Biochemist: The target is the TonB family C-terminal domain-containing protein from Hymenobacter arizonensis: MPQRSDGGGKGVDTKKVYDIVELMPALPNGNGGQAISTAIQQALVLPNGEKAEGRAQVEFVVDRKGRVRDVKVLQAPSPGVGKALLAAVAKLPHFTPGMQNGETTNVRIRPFVLLAPPR

The starting nanobody, numbered sequentially along its chain, is: QVQLQESGGGLVQAGSSLRLACAATGSTSNIVNMGWYRQAPGKQRGMVAIITSDGTTYYADSVKGRFTISRDNAKNTVYLQMNSLKPEDTATYYCHADVSYGDYWYYGADEYWGQGTQVTVSS

This is the structural model for those sequences.
Amino acid sequence: MPQRSDGGGKGVDTKKVYDIVELMPALPNGNGGQAISTAIQQALVLPNGEKAEGRAQVEFVVDRKGRVRDVKVLQAPSPGVGKALLAAVAKLPHFTPGMQNGETTNVRIRPFVLLAPPR
Amino acid sequence: QVQLQESGGGLVQAGSSLRLACAATGSTSNIVNMGWYRQAPGKQRGMVAIITSDGTTYYADSVKGRFTISRDNAKNTVYLQMNSLKPEDTATYYCHADVSYGDYWYYGADEYWGQGTQVTVSS
């Protein structure tokens, strides 16, 4: 289940990874979460002859500097597509980090990616 | 929580058309994606078509050009128009939805499935 920040007047725990904060991480040119999913789809490169159809989901942390770490594939149509998703996430630009009480936070997000054959 | 109700399945001859519908009820404001999957006996469940909340559509290669997914946003209902049906399309068709935990779909989502509707295409 998602872990929420405690809020309040105290500072953020800089080592903690939050699931929900006041301002969620975003891509620099993003329109919220759809931009994240689209960026992953656009960066996806499948091996020659491999097809992917269906739903995939990845999980990663956007750290306090907007960098991606701790990438996991939660669901993919195949192990090969999973490996391609890991590579695609590694290509993402730095995020605007999540913010709580005016401070940057580590935030875990779980975007899903919808896959269809070329054309 | 979301409930999905499929309708429109049946037995038809090859070359015929069918239209499936899936109505979503309950806490529907956070539905991000809706779509159809199918499973034939002895096979894994596979994607047929998905439509996102912004209207973008995705199709399996095996149905592209024959099936069309569409959405009625006011009714939270998606439709699958299945034309030029083949015996290979015989399967139980399941409605599926991704429903975000909160206001941000990339925060996480739960999957919901309908009970399935049978489509049988005879030669």

Structural biologist: Every structure and change in binding here comes from prediction rather than measurement.

Biochemist: The Y58L variant and the starting nanobody bind about equally. True or false?

Structural biologist: False; it is predicted to bind worse. Y58 in CDR2 rests against target L114 and A116, and leucine yields no reliable binding arrangement. Perhaps that patch needs a flat ring. Tyrosine stays.

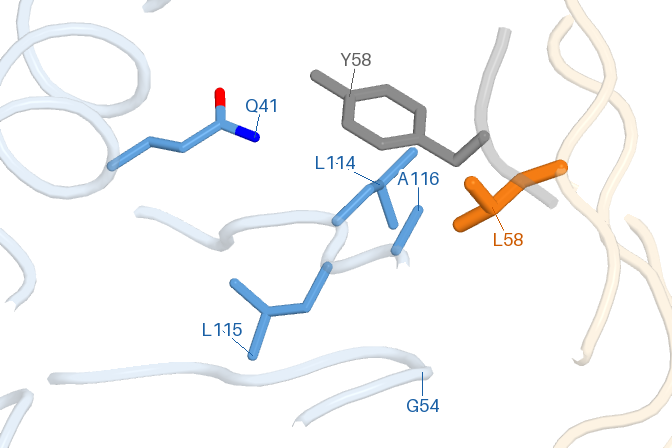
Y58L near target L114, L115 and A116, with the old side chain gray, the new one orange and target residues blue. Only one of the repeated predictions is pictured each time, with dashes for its possible hydrogen bonds; the discussion ignores those that don't recur across predictions.

Biochemist: Tell me plainly whether Y58H/Y106F helps or harms binding.

Structural biologist: It harms predicted binding and is dropped. Besides altering Y58, it removes the hydroxyl from CDR3's Y106, which lies against target M24, G32, G33 and I36. The variant cannot be placed confidently, and neither substitution can be blamed alone.

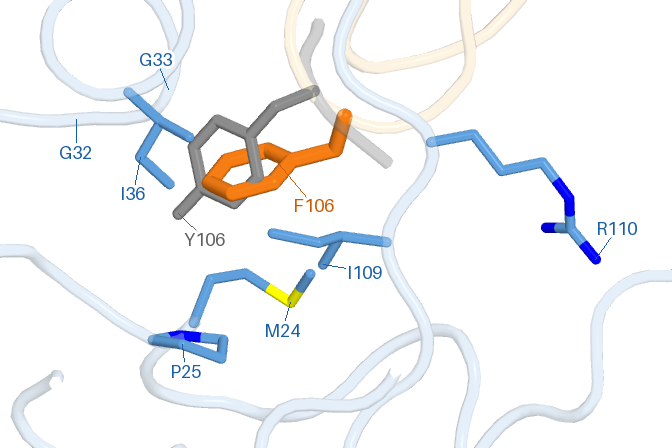
Y106F near target M24, G32, G33 and I36.

Biochemist: Does Y59F/D98S/E111R bind less or more avidly than the parent sequence?

Structural biologist: Far less avidly, by prediction, with no dependable complex. Binder Y59 only grazes the target, but D98 and E111 in CDR3 both form salt bridges with target R55. Removing one negative charge and reversing the other plausibly makes that arginine unwelcome. None is kept.

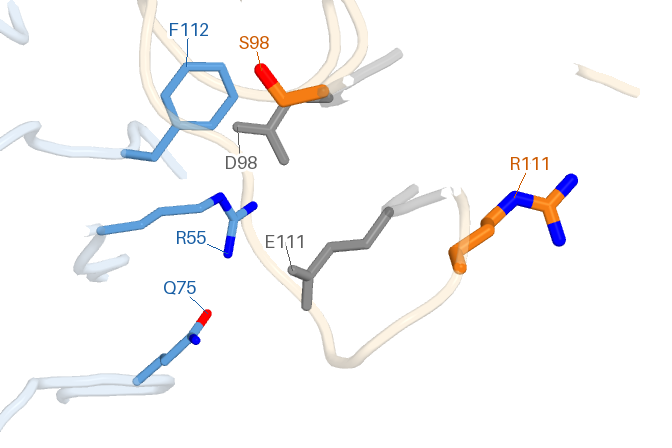
E111R and D98S laid onto the earlier design's pose, near target R55, Q75 and F112.

Biochemist: Does Y106H cost us anything in binding?

Structural biologist: No, it gains predicted binding and becomes the parent sequence. Of the tyrosine's partners, the smaller histidine keeps only target G33, while binder K64 gains a hydrogen bond to the backbone of target P117. Less bulk may let the nanobody settle differently.

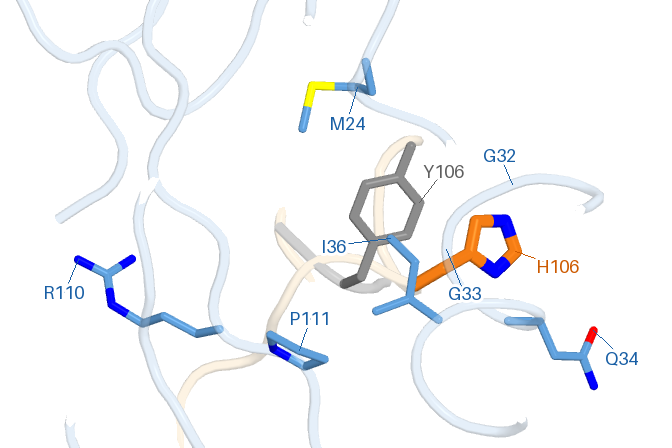
Y106H near target M24, G32, G33 and I36.

Biochemist: N33I leaves binding about the same. True or false?

Structural biologist: False; modelled binding is far worse, so asparagine stays. N33 in CDR1 merely brushes target F112 and L114, yet isoleucine leaves no convincing complex. Such light contacts don't explain the loss.

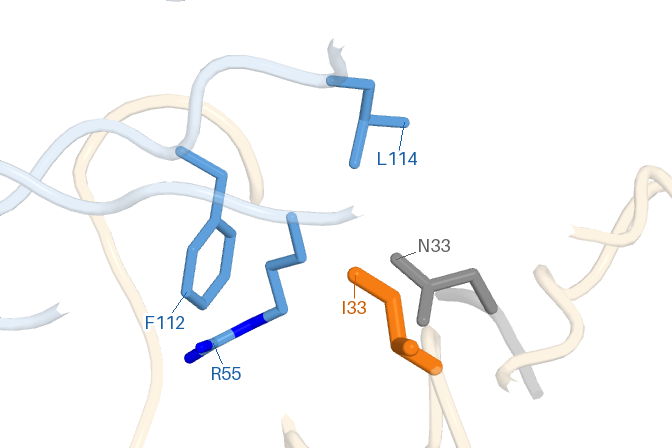
N33I near target R55, F112 and L114.

Biochemist: Does Y101W help or harm?

Structural biologist: Neither, really, in the prediction. CDR3's Y101 hydrogen-bonds to target R110, whereas tryptophan packs against target P2 and R110, and binder K64 loses its hydrogen bond. Added packing may offset the lost bonds. The parent sequence stands.

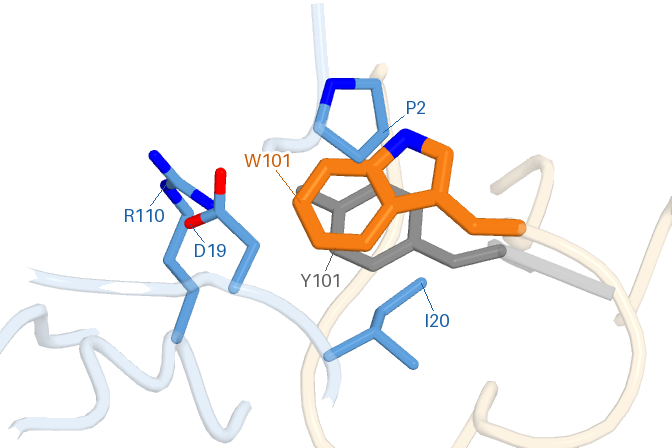
Y101W near target P2 and R110.

Biochemist: Is N33M/W105S/H106P a less or more avid binder?

Structural biologist: Far less avid, as computed, and it is discarded. Binder N33 hardly engages the target, W105 has no consistent partner, and H106 touches target G33. Proline might distort CDR3, but the variant's placement is uncertain and the three effects are inseparable.

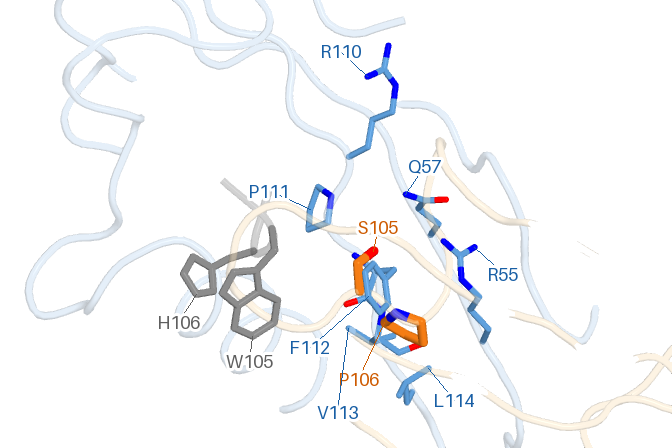
H106P and W105S laid onto the earlier design's pose, near target R110, P111 and F112.

Biochemist: Is there a cost to Y101M/Y107H?

Structural biologist: Yes, a large predicted loss, with no trustworthy pose. In the parent sequence, CDR3's Y107 nestles against target M24, G33, I36 and I109 and hydrogen-bonds to the backbones of P25 and R110. Histidine may fill that site poorly, though methionine also removes binder Y101's hydrogen-bonding hydroxyl. Both tyrosines stay.

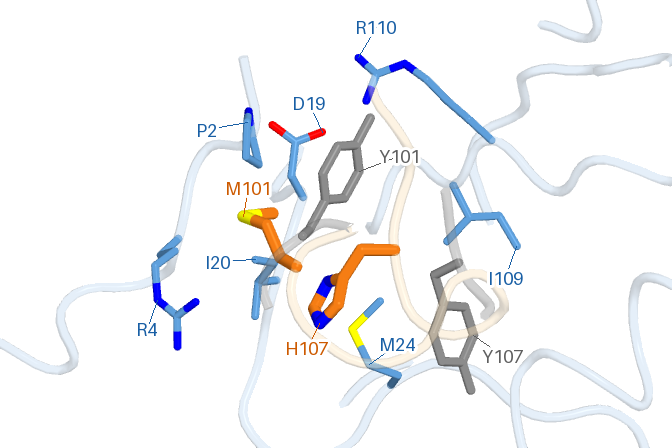
Y107H and Y101M laid onto the earlier design's pose, near target M24, I109 and R110.

Biochemist: V32I/Y59M/G108F binds about as well as the parent sequence. True or false?

Structural biologist: False; it is predicted to bind better, and all three carry forward. CDR1's residue 32 still packs against target F112, and CDR2's residue 59 still skims target A116 and P117. In CDR3, G108 scarcely reaches target Q57 and R110, whereas phenylalanine covers target P2 and I20. Binder Y101 also gains packing with target M1 and I20, and binder Y107 with target G32. The added nonpolar contact is a plausible cause, but no substitution is isolated.

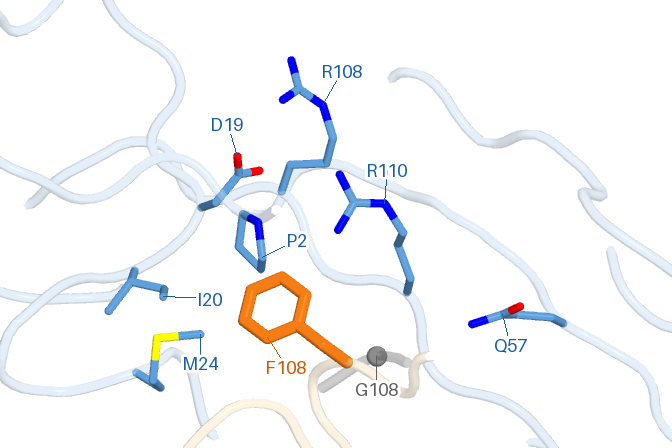
G108F near target P2, I20, Q57 and R110.

Biochemist: Plainly, does Y58I/A109V/E111D help or harm?

Structural biologist: It harms predicted binding badly and is rejected. The binder loses its ring against target L114 and A116, adds bulk where A109 meets target F112, and shortens the acid reaching target R55. Without a credible complex, any of these could be responsible.

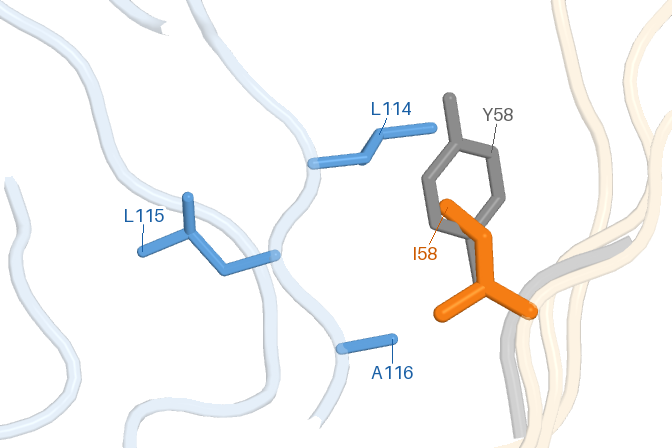
Y58I laid onto the earlier design's pose, near target L114, L115 and A116.

Biochemist: Does Y104F bind less or more avidly?

Structural biologist: About equally, by prediction. This CDR3 ring still lies against target I20 and M24, although its hydrogen bond to target R4 goes, as does binder Y101's contact with target M1. The hydroxyl seems dispensable, but the parent sequence is retained.

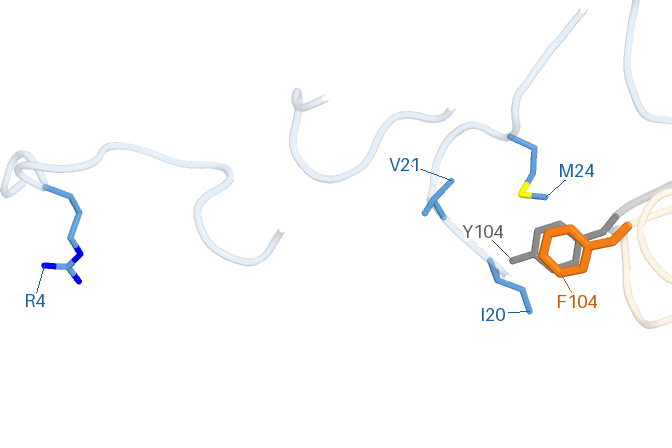
Y104F near target R4, I20 and M24.

Biochemist: Do we lose any binding with Y101F/E111Q?

Structural biologist: No, computed binding improves, making this the parent sequence. Binder F101 keeps target P2 and I20 but loses M1. Binder Q111 still leans on target R55, trading the salt bridge for a hydrogen bond to target Q75. That charge therefore seems unnecessary, though either substitution could supply the gain.

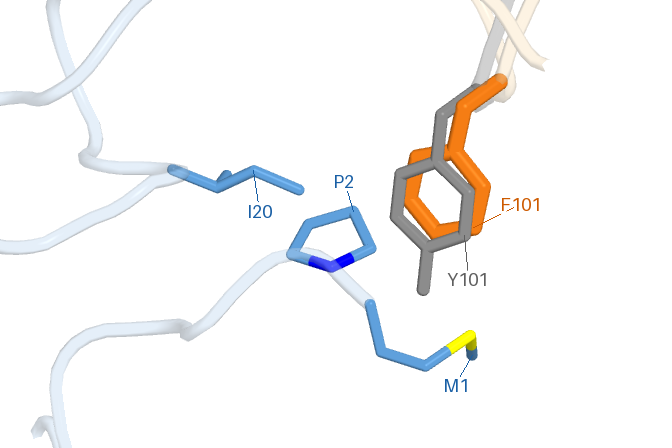
Y101F near target M1, P2 and I20.

Biochemist: N33M/H106P/Q111G makes little difference to binding. True or false?

Structural biologist: False; it is expected to bind far worse, with no well-defined pose, and is set aside. Binder H106 now contacts target G33 and Q34, hydrogen-bonding to the latter's backbone. Proline cannot donate that bond, and glycine removes the side chain meeting target R55 and Q75. N33M may contribute too.

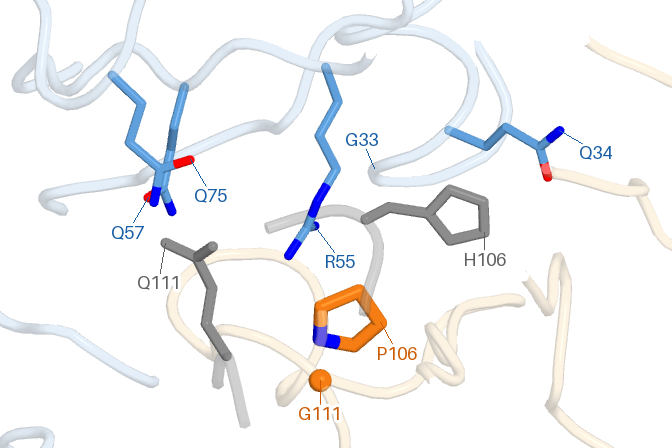
H106P and Q111G near target G33, Q34, R55 and Q75.

Biochemist: Is H106N helpful or harmful?

Structural biologist: Neither, as modelled, so histidine stays. Asparagine still touches target G33 and Q34, adds packing with F112, and swaps the bond to Q34 for bonds to target S37 and the F112 backbone. Either polar side chain apparently suits this spot at the start of a target helix.

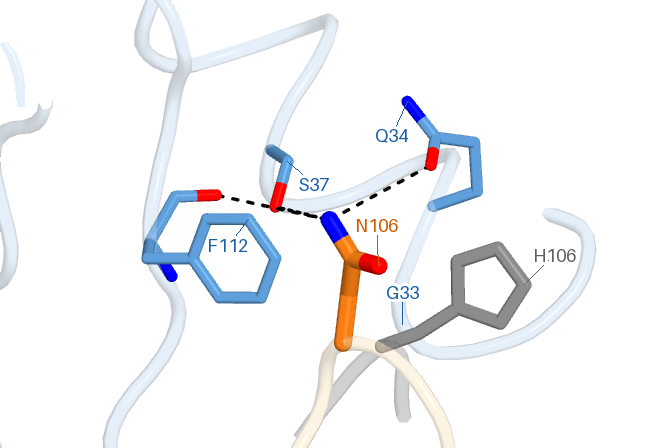
H106N near target G33, Q34, S37 and F112.

Biochemist: Would Y58W bind less or more avidly than the parent sequence?

Structural biologist: Less avidly, the prediction says, so it is not adopted. Tryptophan keeps target L114 and A116 and adds L115, so the contacts don't explain the decline. With leucine also worse, tyrosine's particular shape or hydroxyl may matter.

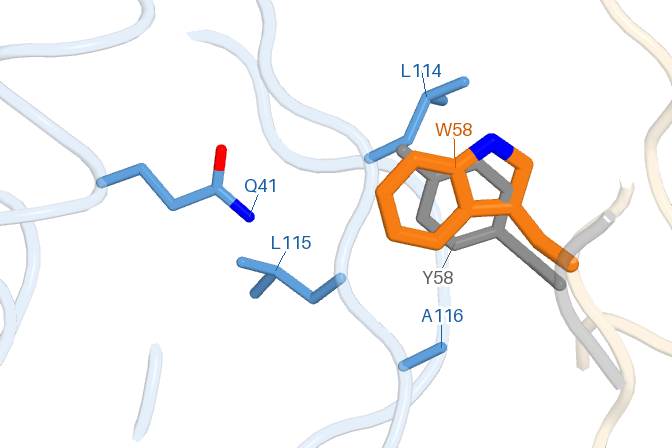
Y58W near target L114, L115 and A116.

Biochemist: Which design is best overall?

Structural biologist: V32I/Y59M/Y101F/Y106H/G108F/E111Q, predicted to bind far better than the start, with moderate confidence in its interface: QVQLQESGGGLVQAGSSLRLACAATGSTSNIINMGWYRQAPGKQRGMVAIITSDGTTYMADSVKGRFTISRDNAKNTVYLQMNSLKPEDTATYYCHADVSFGDYWHYFADQYWGQGTQVTVSS

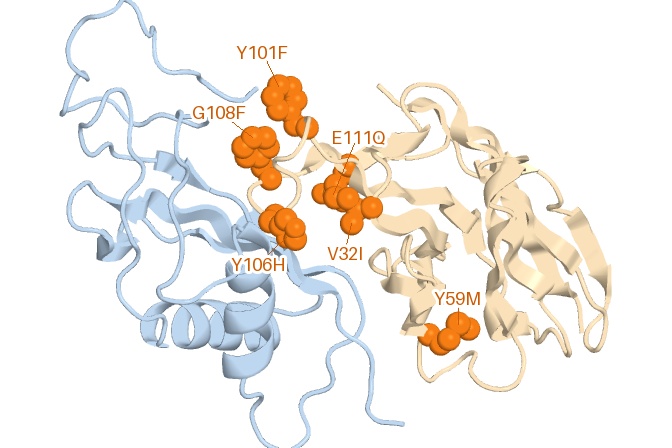
The final complex, with the target pale blue, the binder pale orange and side chains differing from the start as orange spheres.

Biochemist: What does this target want from a binder?

Structural biologist: The predictions favor an aromatic CDR3: F101 and F108 over target P2 and I20, tyrosine or phenylalanine at 104 against target I20 and M24, and Y107 combining nonpolar packing with hydrogen bonds to the target's backbone. Binder position 106 suits a modestly sized polar residue, histidine or asparagine. Target R55 pairs with binder D98, while neutral glutamine serves at 111. Binder I32 and A109 cover target F112, and binder I50 and Y58 cover target L114.

They disfavor replacing binder Y58 or putting isoleucine at 33. On weaker evidence, from combined substitutions, they also argue against proline at 106, histidine at 107, and removing D98's charge while placing arginine at 111.